Interviewer: How does a small protein grip a surface where nonpolar side chains lie among glutamates and exposed backbone groups? That is the problem at this site on an NlpC/P60 domain-containing protein from Alphaproteobacteria.

The target sequence is: MNDIADTEWALAQRVVSEALEWVGTPYRHQASRKGVGCDCLGLMRGVWRDLYGAEPEDPGPYSADWTETTGEDRLLQAARRHCREVDIAGLAQGHLILLRWRPHLPAKHVGIMTAGCAFVHAYQGMEVTVSALVPQWRRRIAGVFAFPPLPAA

The starting minibinder, 71 residues long, is: QKFSISIILKKMKSGGYLLILILSNDDVSISKYLRGSREEALKILKSVDESKLNDDEKEQRRSIIEELESQ

Modelled complex:
Amino acid sequence: MNDIADTEWALAQRVVSEALEWVGTPYRHQASRKGVGCDCLGLMRGVWRDLYGAEPEDPGPYSADWTETTGEDRLLQAARRHCREVDIAGLAQGHLILLRWRPHLPAKHVGIMTAGCAFVHAYQGMEVTVSALVPQWRRRIAGVFAFPPLPAA
Amino acid sequence: QKFSISIILKKMKSGGYLLILILSNDDVSISKYLRGSREEALKILKSVDESKLNDDEKEQRRSIIEELESQ
């Protein structure tokens, strides 16, 4: 119990710490450069690079609206490939959350949970910011995911 | 409508601090962040009108001030 709980806590703290380093990054479509520009996916990709040294997969050089033409929930599918899905009842700091703007649409927004039931995200028209997970945001959650273990030291 | 206040303090890798103030109620979340020195973060935290905070918020603010002053 101690080693597993300590590892999960350490992972959560590391995820939160890396995500908060991005606060204030200007919004820029398809970008992923800390302090320079990112969109919501770019934030997640950047934090992933900070944690693991690589990105989880290459989304392709031109895919801005990658779910647009098919209606396929590609963001959820990618999260399921690379992360452990967690029941929303187990939502905790350090979790990746995926959100949909409307119930019938694919998930298109990404956030990273911090302490205090809040999350870091990049929202068009704003810099990377932290928002409280108020009911309007909470009901948009399409999936909750734990980041994979950090590489061994 | 009454807002809850939440405060996040992070020591940045580049040095200095990130201070985030989050105001929220059931409908909305509004946040502001400040990047600055330990002294700048302290100045802002000490400028908060305590009469507008509940007991938990007062304790949160005090604890963060103590952390910064211990640096």

Designer: The binder lays three strands across the site, combining nonpolar packing with hydrogen bonds. All structures and binding effects here are computed predictions, not experimental measurements.

Interviewer: Each variant edits the best design so far, initially this binder. What comes of Ile8His, Ser29Trp and Ser31Met?

Designer: Predicted binding is far weaker. Both serines, on the third strand, originally hydrogen-bond to the target backbone, at Ala132 and Val130. The variant has no reliable placement, so crowding by the larger side chains is only an inference.

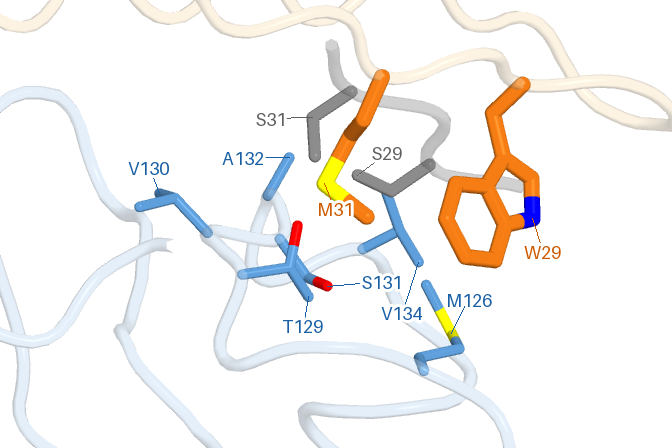
Ser29Trp and Ser31Met are overlaid on the earlier pose near target Thr129, Val130, Ser131 and Ala132, with old side chains gray, new ones orange and target residues blue. These views use one predicted model apiece and draw its polar contacts as dashes; the discussion ignores those that don't recur across predictions.

Interviewer: What about Ile8Phe, Asp26Glu and Asp27Gly?

Designer: They are predicted to impair binding greatly. On the binder's first strand, Phe8 packs against target Ala115 and Ala118, where isoleucine only grazes the surface. In a binder loop, Glu26 settles against target Pro135 while Gly27 stays peripheral. These added contacts don't explain the loss.

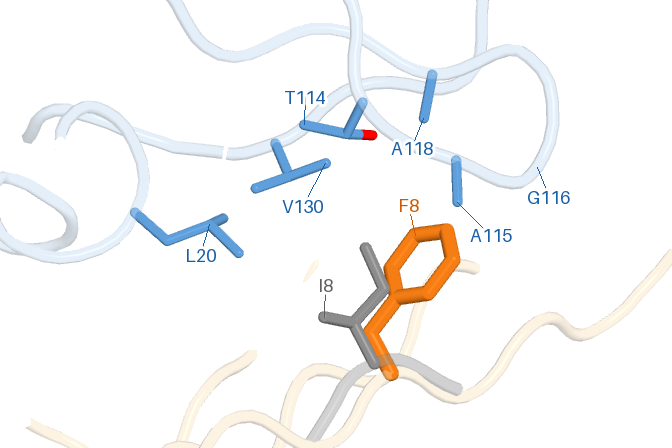
Ile8Phe is shown with target Leu20, Thr114, Ala115, Ala118 and Val130.

Interviewer: And Asp26Tyr, Tyr33Arg and Arg35Gln?

Designer: That is a much poorer predicted binder. Binder Tyr26 rests on target Pro135, and Arg33 turns a hydrogen bond with target Glu127 into a salt bridge. But binder Gln35 loses arginine's hydrogen bonds to the target backbone at Glu21 and Val23, which may outweigh those gains.

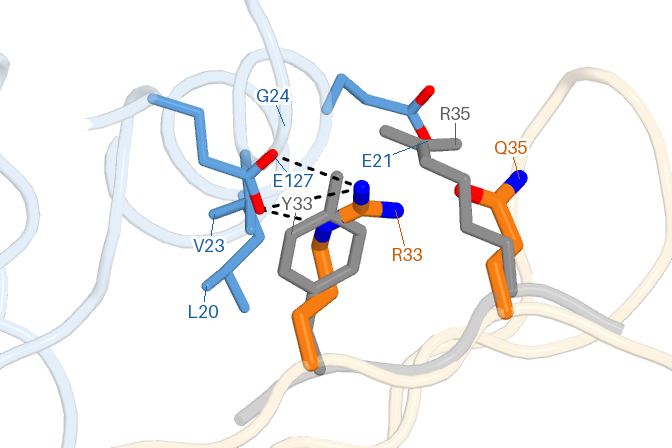
Tyr33Arg and Arg35Gln appear beside target Glu21, Val23, Gly24 and Glu127.

Interviewer: How do Leu18Pro, Val28Ser and Arg35Met fare?

Designer: They are predicted to be very harmful, leaving no dependable pose. Binder Leu18 normally covers target Leu20 and Val23, while binder Val28 is marginal. Proline lacks a backbone amide hydrogen and may disrupt the second strand, and methionine cannot reproduce arginine's hydrogen bonds.

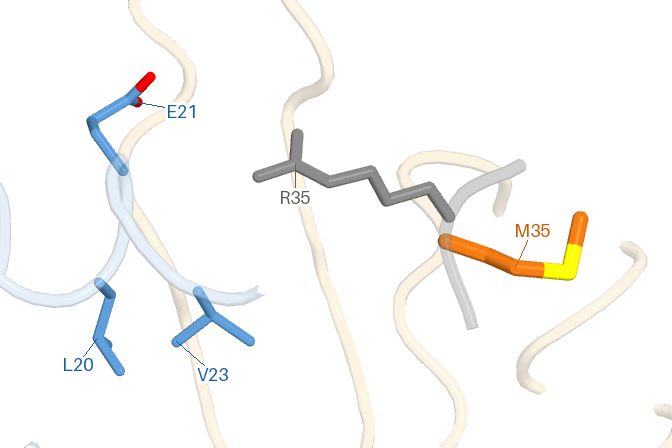
Arg35Met is overlaid on the earlier pose near target Leu20, Glu21 and Val23.

Interviewer: What happens with Lys10Phe, Tyr33Phe and Arg35Lys?

Designer: Predicted binding is about unchanged, and the starting design stays. Both phenylalanines preserve packing but give up polar bonds, to target Ser17 and Glu21 from binder position 10 and to target Glu127 from 33. Binder Lys35 still bonds to the backbone of target Val23. This suggests those lost polar bonds are dispensable.

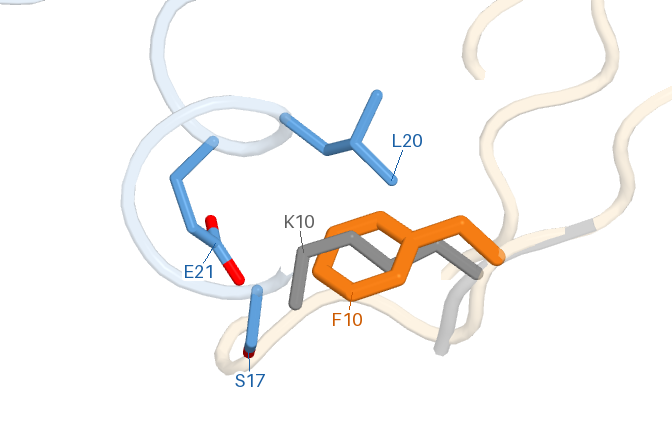
Lys10Phe is shown against target Ser17, Leu20 and Glu21.

Interviewer: And Lys10Tyr, Ile20Val and Val28Tyr?

Designer: Predicted binding is weaker. Binder Tyr10 leaves target Ser17 and Glu21 to hydrogen-bond with target Thr114 and Ala115. Binder Val20 still meets target Val130, but binder Ile22 no longer does, and Tyr28 remains marginal. Looser central packing may be responsible.

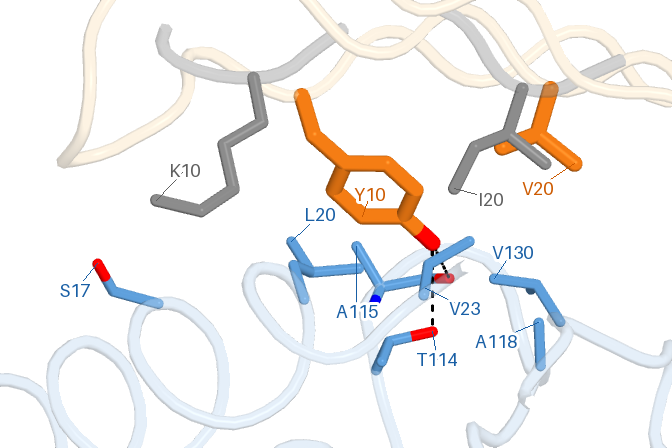
Lys10Tyr and Ile20Val appear with target Ser17, Leu20, Thr114, Ala115 and Val130.

Interviewer: What do Leu23Ile, Asp26Gly and Asn54Ser do?

Designer: Together they are predicted to impair binding. Beside the new glycine, binder Asp27 gains bonds to target Gln136 and Arg139, though binder Ser29 slips off target Ser131. Binder positions 23 and 54 make no lasting target contact, so the cause is unclear.

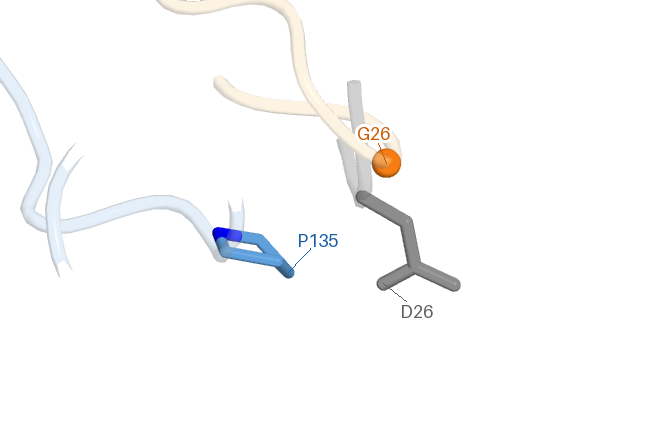
Asp26Gly is shown near target Pro135.

Interviewer: How about Ser24Met, Ser29Asn and Arg35Trp?

Designer: This variant is a far poorer predicted binder, with an uncertain position on the target. It enlarges two serines lying near target Ala132 and removes the arginine that holds the target backbone. Either change could plausibly spoil the fit.

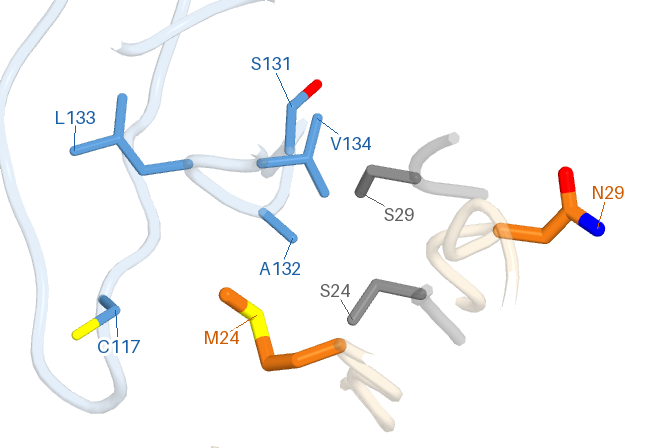
Ser29Asn and Ser24Met appear with target Ser131, Ala132 and Val134.

Interviewer: And Lys10Thr, Ile20Trp and Ser31Asp?

Designer: Predicted binding is much weaker, and no trustworthy pose emerges. Threonine cannot keep lysine's salt bridge to target Glu21. Tryptophan may be too bulky for isoleucine's place on target Val130, and aspartate lacks the hydroxyl that serine offers the target backbone there.

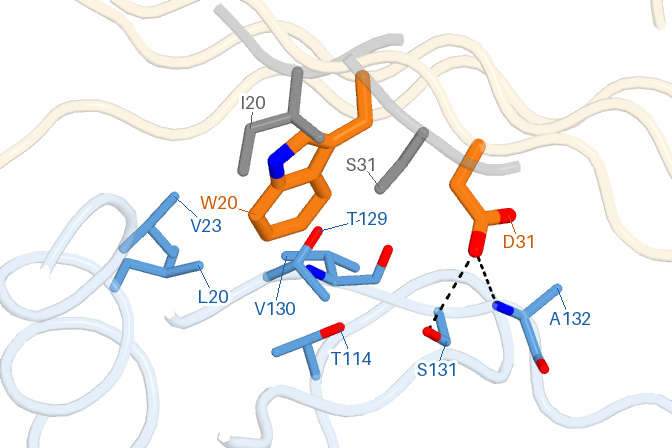
Ile20Trp and Ser31Asp are shown with target Leu20, Val23, Thr129 and Val130.

Interviewer: What follows from Lys10Tyr, Leu23Ser and Gln60Ala?

Designer: The set is predicted to be harmful. Binder Tyr10 hydrogen-bonds to target Ser17 and Glu21, but the salt bridge goes, as does binder Met12's packing on that glutamate. The other edits lie off the interface and might act through the binder's fold.

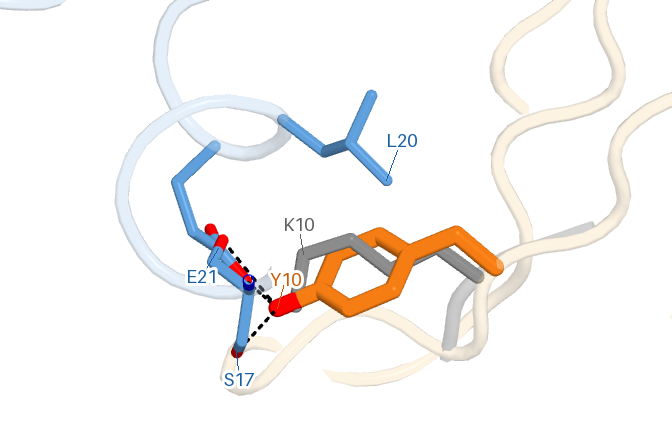
Lys10Tyr appears beside target Ser17, Leu20 and Glu21.

Interviewer: What about Lys10His, Ser14Asn and Leu53Trp?

Designer: They are predicted to improve binding, and all three carry forward into the best design so far. Binder His10 packs against target Ser17 and Leu20 and hydrogen-bonds to target Glu21 in place of the salt bridge. A compact polar ring may suit this partly nonpolar helix face. Binder positions 14 and 53 have no steady target contact before or after, but histidine cannot take sole credit.

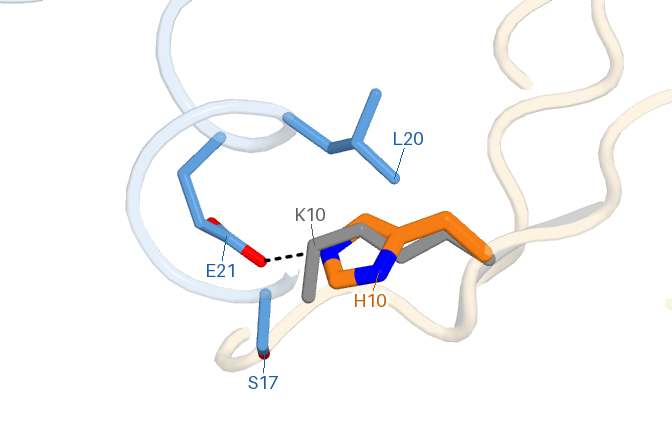
Lys10His is shown with target Ser17, Leu20 and Glu21.

Interviewer: From there, what do His10Phe, Tyr33Leu and Arg35His do?

Designer: They are predicted to be harmless but bring no clear gain, so they aren't kept. Binder Phe10 packs on the helix without the hydrogen bond, and Leu33 lies against target Val23, Glu127 and Thr129. Binder His35 preserves the bond to target Val23's backbone, suggesting that different donors can serve there.

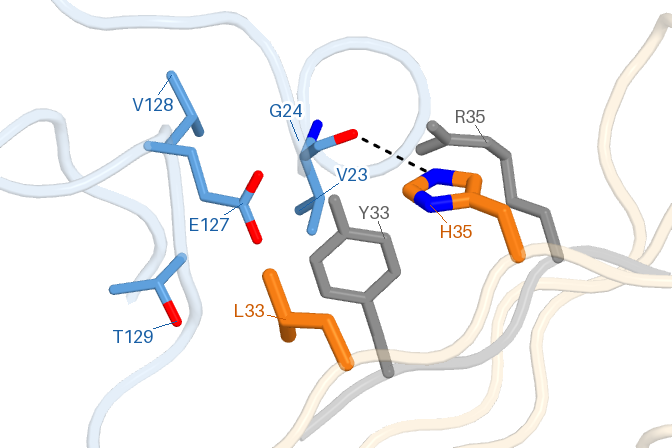
Tyr33Leu and Arg35His appear with target Val23, Gly24, Glu127 and Thr129.

Interviewer: And His10Gln, Ser31Val and Arg35Asn?

Designer: Predicted binding is far weaker. Binder Gln10 bonds to target Ser17's backbone instead of target Glu21. Binder Val31 touches target Val130 without serine's hydrogen bonds, and Asn35 scarcely reaches target Val23. Asparagine can donate a hydrogen bond, but it is probably too short here.

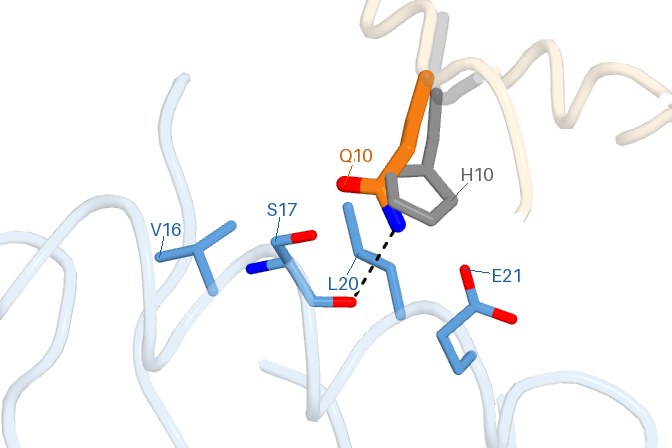
His10Gln is shown near target Ser17, Leu20 and Glu21.

Interviewer: How do His10Ile, Asp26Phe and Tyr33Ile turn out?

Designer: They make a much poorer predicted binder. The isoleucines retain some packing but lose hydrogen bonds to target Glu21 and Glu127, while binder Phe26 simply takes over aspartate's contact with target Pro135. Binder Leu18 and Ile22 also lose their respective contacts with target Leu20 and Val130, so the sheet may sit less snugly.

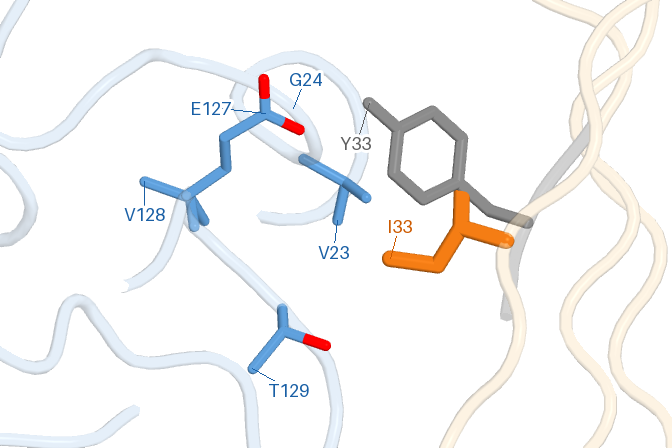
Tyr33Ile appears beside target Val23, Gly24, Glu127 and Thr129.

Interviewer: What of Lys13Arg, Ser31Tyr and Arg35Leu?

Designer: These are predicted to impair binding severely. In a binder loop, Arg13 adds a salt bridge to target Glu21 but lies near the positive target residues Arg14 and Lys34. Binder Tyr31 and Leu35 both disengage from the target, and losing their backbone bonds probably matters more than the added bridge.

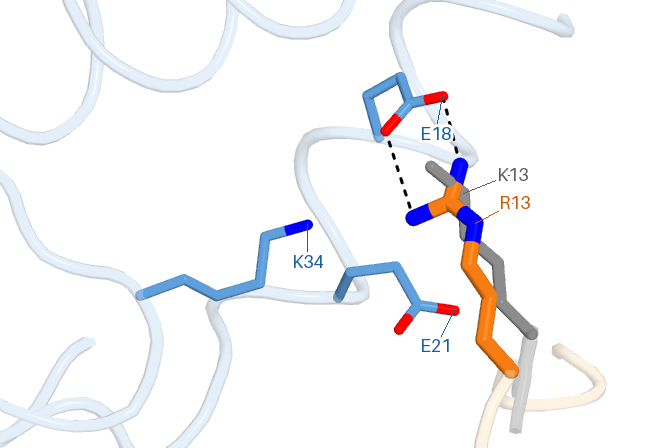
Lys13Arg is shown with target Glu18, Glu21 and Lys34.

Interviewer: And Asp27Tyr, Ser31Gly and Arg35Lys?

Designer: Predicted binding stays about level, so nothing is adopted. Binder Tyr27 gains packing on target Gln136, and Lys35 keeps the bond to target Val23. Glycine gives up serine's hydrogen bonds, hinting that small size matters more than the hydroxyl at binder position 31, although the other edits could be compensating.

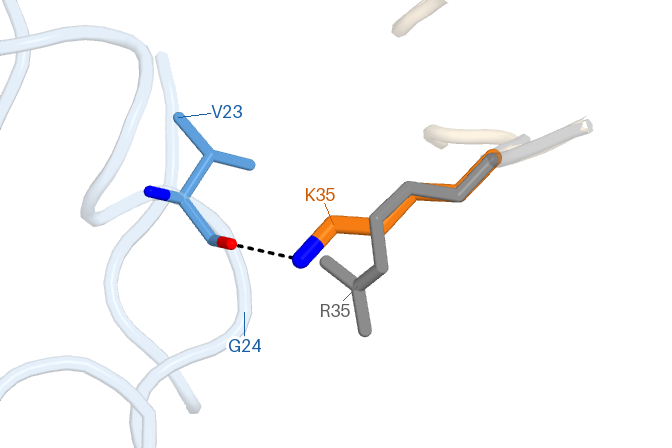
Arg35Lys appears near target Val23 and Gly24.

Interviewer: What happens with Ile20Phe, Ile22Met and Val28Ile?

Designer: They are predicted to be harmful. Binder Phe20 and Met22 keep contact with target Val130 and reach target Val23 and Ala118 respectively, while binder Ile28 stays peripheral. Yet binder Ser29, Ser31 and Tyr33 all lose contacts, as though bulk on the second strand displaces the third.

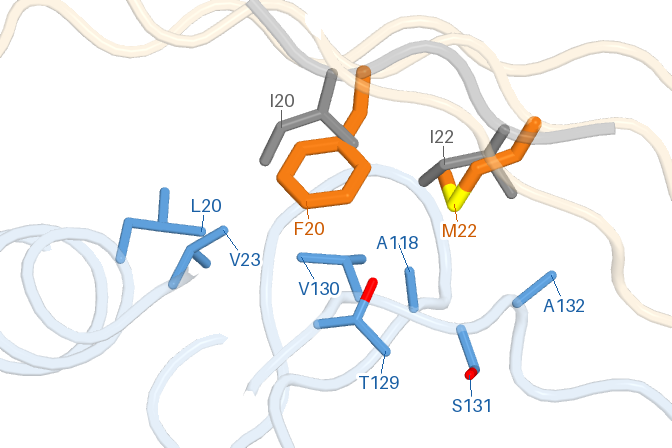
Ile22Met and Ile20Phe are shown with target Val23, Ala118, Val130 and Ala132.

Interviewer: How about Asn25Met, Asp26Gly and Val28Tyr?

Designer: The predicted effect is roughly neutral, and the edits aren't retained. Glycine gives up packing on target Pro135 while binder Asp27 gains hydrogen bonds to target Gln136, perhaps an even trade. Binder Met25 makes no lasting contact, and Tyr28 only brushes target Val134.

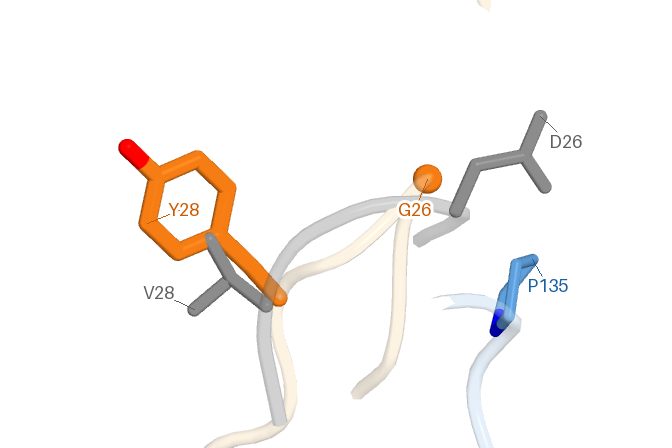
Asp26Gly and Val28Tyr appear with target Pro135.

Interviewer: And Ser6Leu, Asp26Gly and Arg35Lys?

Designer: Predicted binding is stronger, and these edits are kept. On the binder's first strand, Leu6 packs against target Gly116, where serine has no steady contact. Binder Lys35 maintains the bond to target Val23, and glycine again accompanies binder Asp27's bonding to target Gln136, possibly by freeing the loop. Leucine is a tempting explanation, since the other edits also occur in variants without a gain, but no variant isolates it.

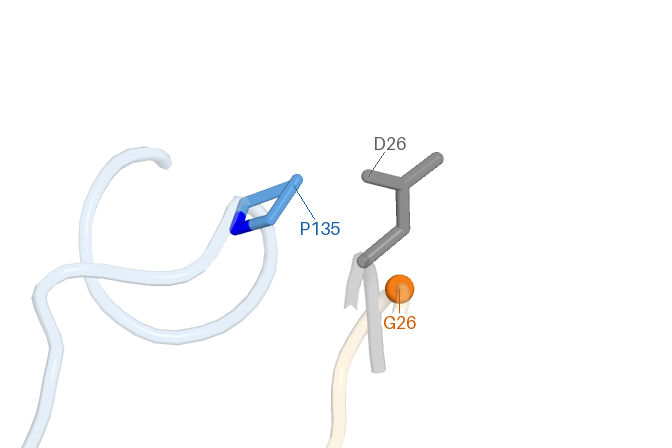
Asp26Gly is shown beside target Pro135.

Interviewer: Which design is best overall?

Designer: That last variant is the best predicted binder, with a confidently modelled interface. It carries Ser6Leu, Lys10His, Ser14Asn, Asp26Gly, Arg35Lys and Leu53Trp.

Its sequence is: QKFSILIILHKMKNGGYLLILILSNGDVSISKYLKGSREEALKILKSVDESKWNDDEKEQRRSIIEELESQ

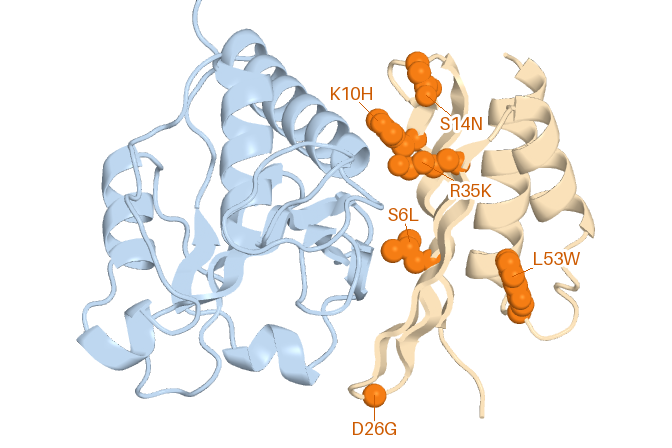
The whole final complex shows the target in pale blue and the binder in pale orange, with side chains that differ from the start as orange spheres.

Interviewer: So what does this target want from a binder?

Designer: The predictions favor a moderately sized aliphatic center, with binder Leu18, Ile20 and Ile22 covering target Leu20, Val23, Val130 and Ala132. Alongside it, they favor small residues at binder positions 29 and 31, where serines bond to the target backbone. Binder position 35 appears to need a donor that reaches target Val23's backbone, as arginine, lysine and histidine do. At binder position 33, tyrosine packs against target Val23, with phenylalanine and leucine apparently tolerated.

Facing the target helix, the favored design has histidine at binder position 10, where phenylalanine also seems acceptable, and Lys13 paired with target Glu18. Elsewhere, binder Leu6 covers target Gly116, and binder Gly26 sits beside an Asp27 that engages target Gln136 and Arg139.

Because the edits come in groups, each preference is an inference. Still, the predictions argue against enlarging binder positions 20, 26, 29 or 31, putting a ring at 8 or proline at 18, and losing the backbone bond from 35. They favor adding contacts only where the existing fit largely survives.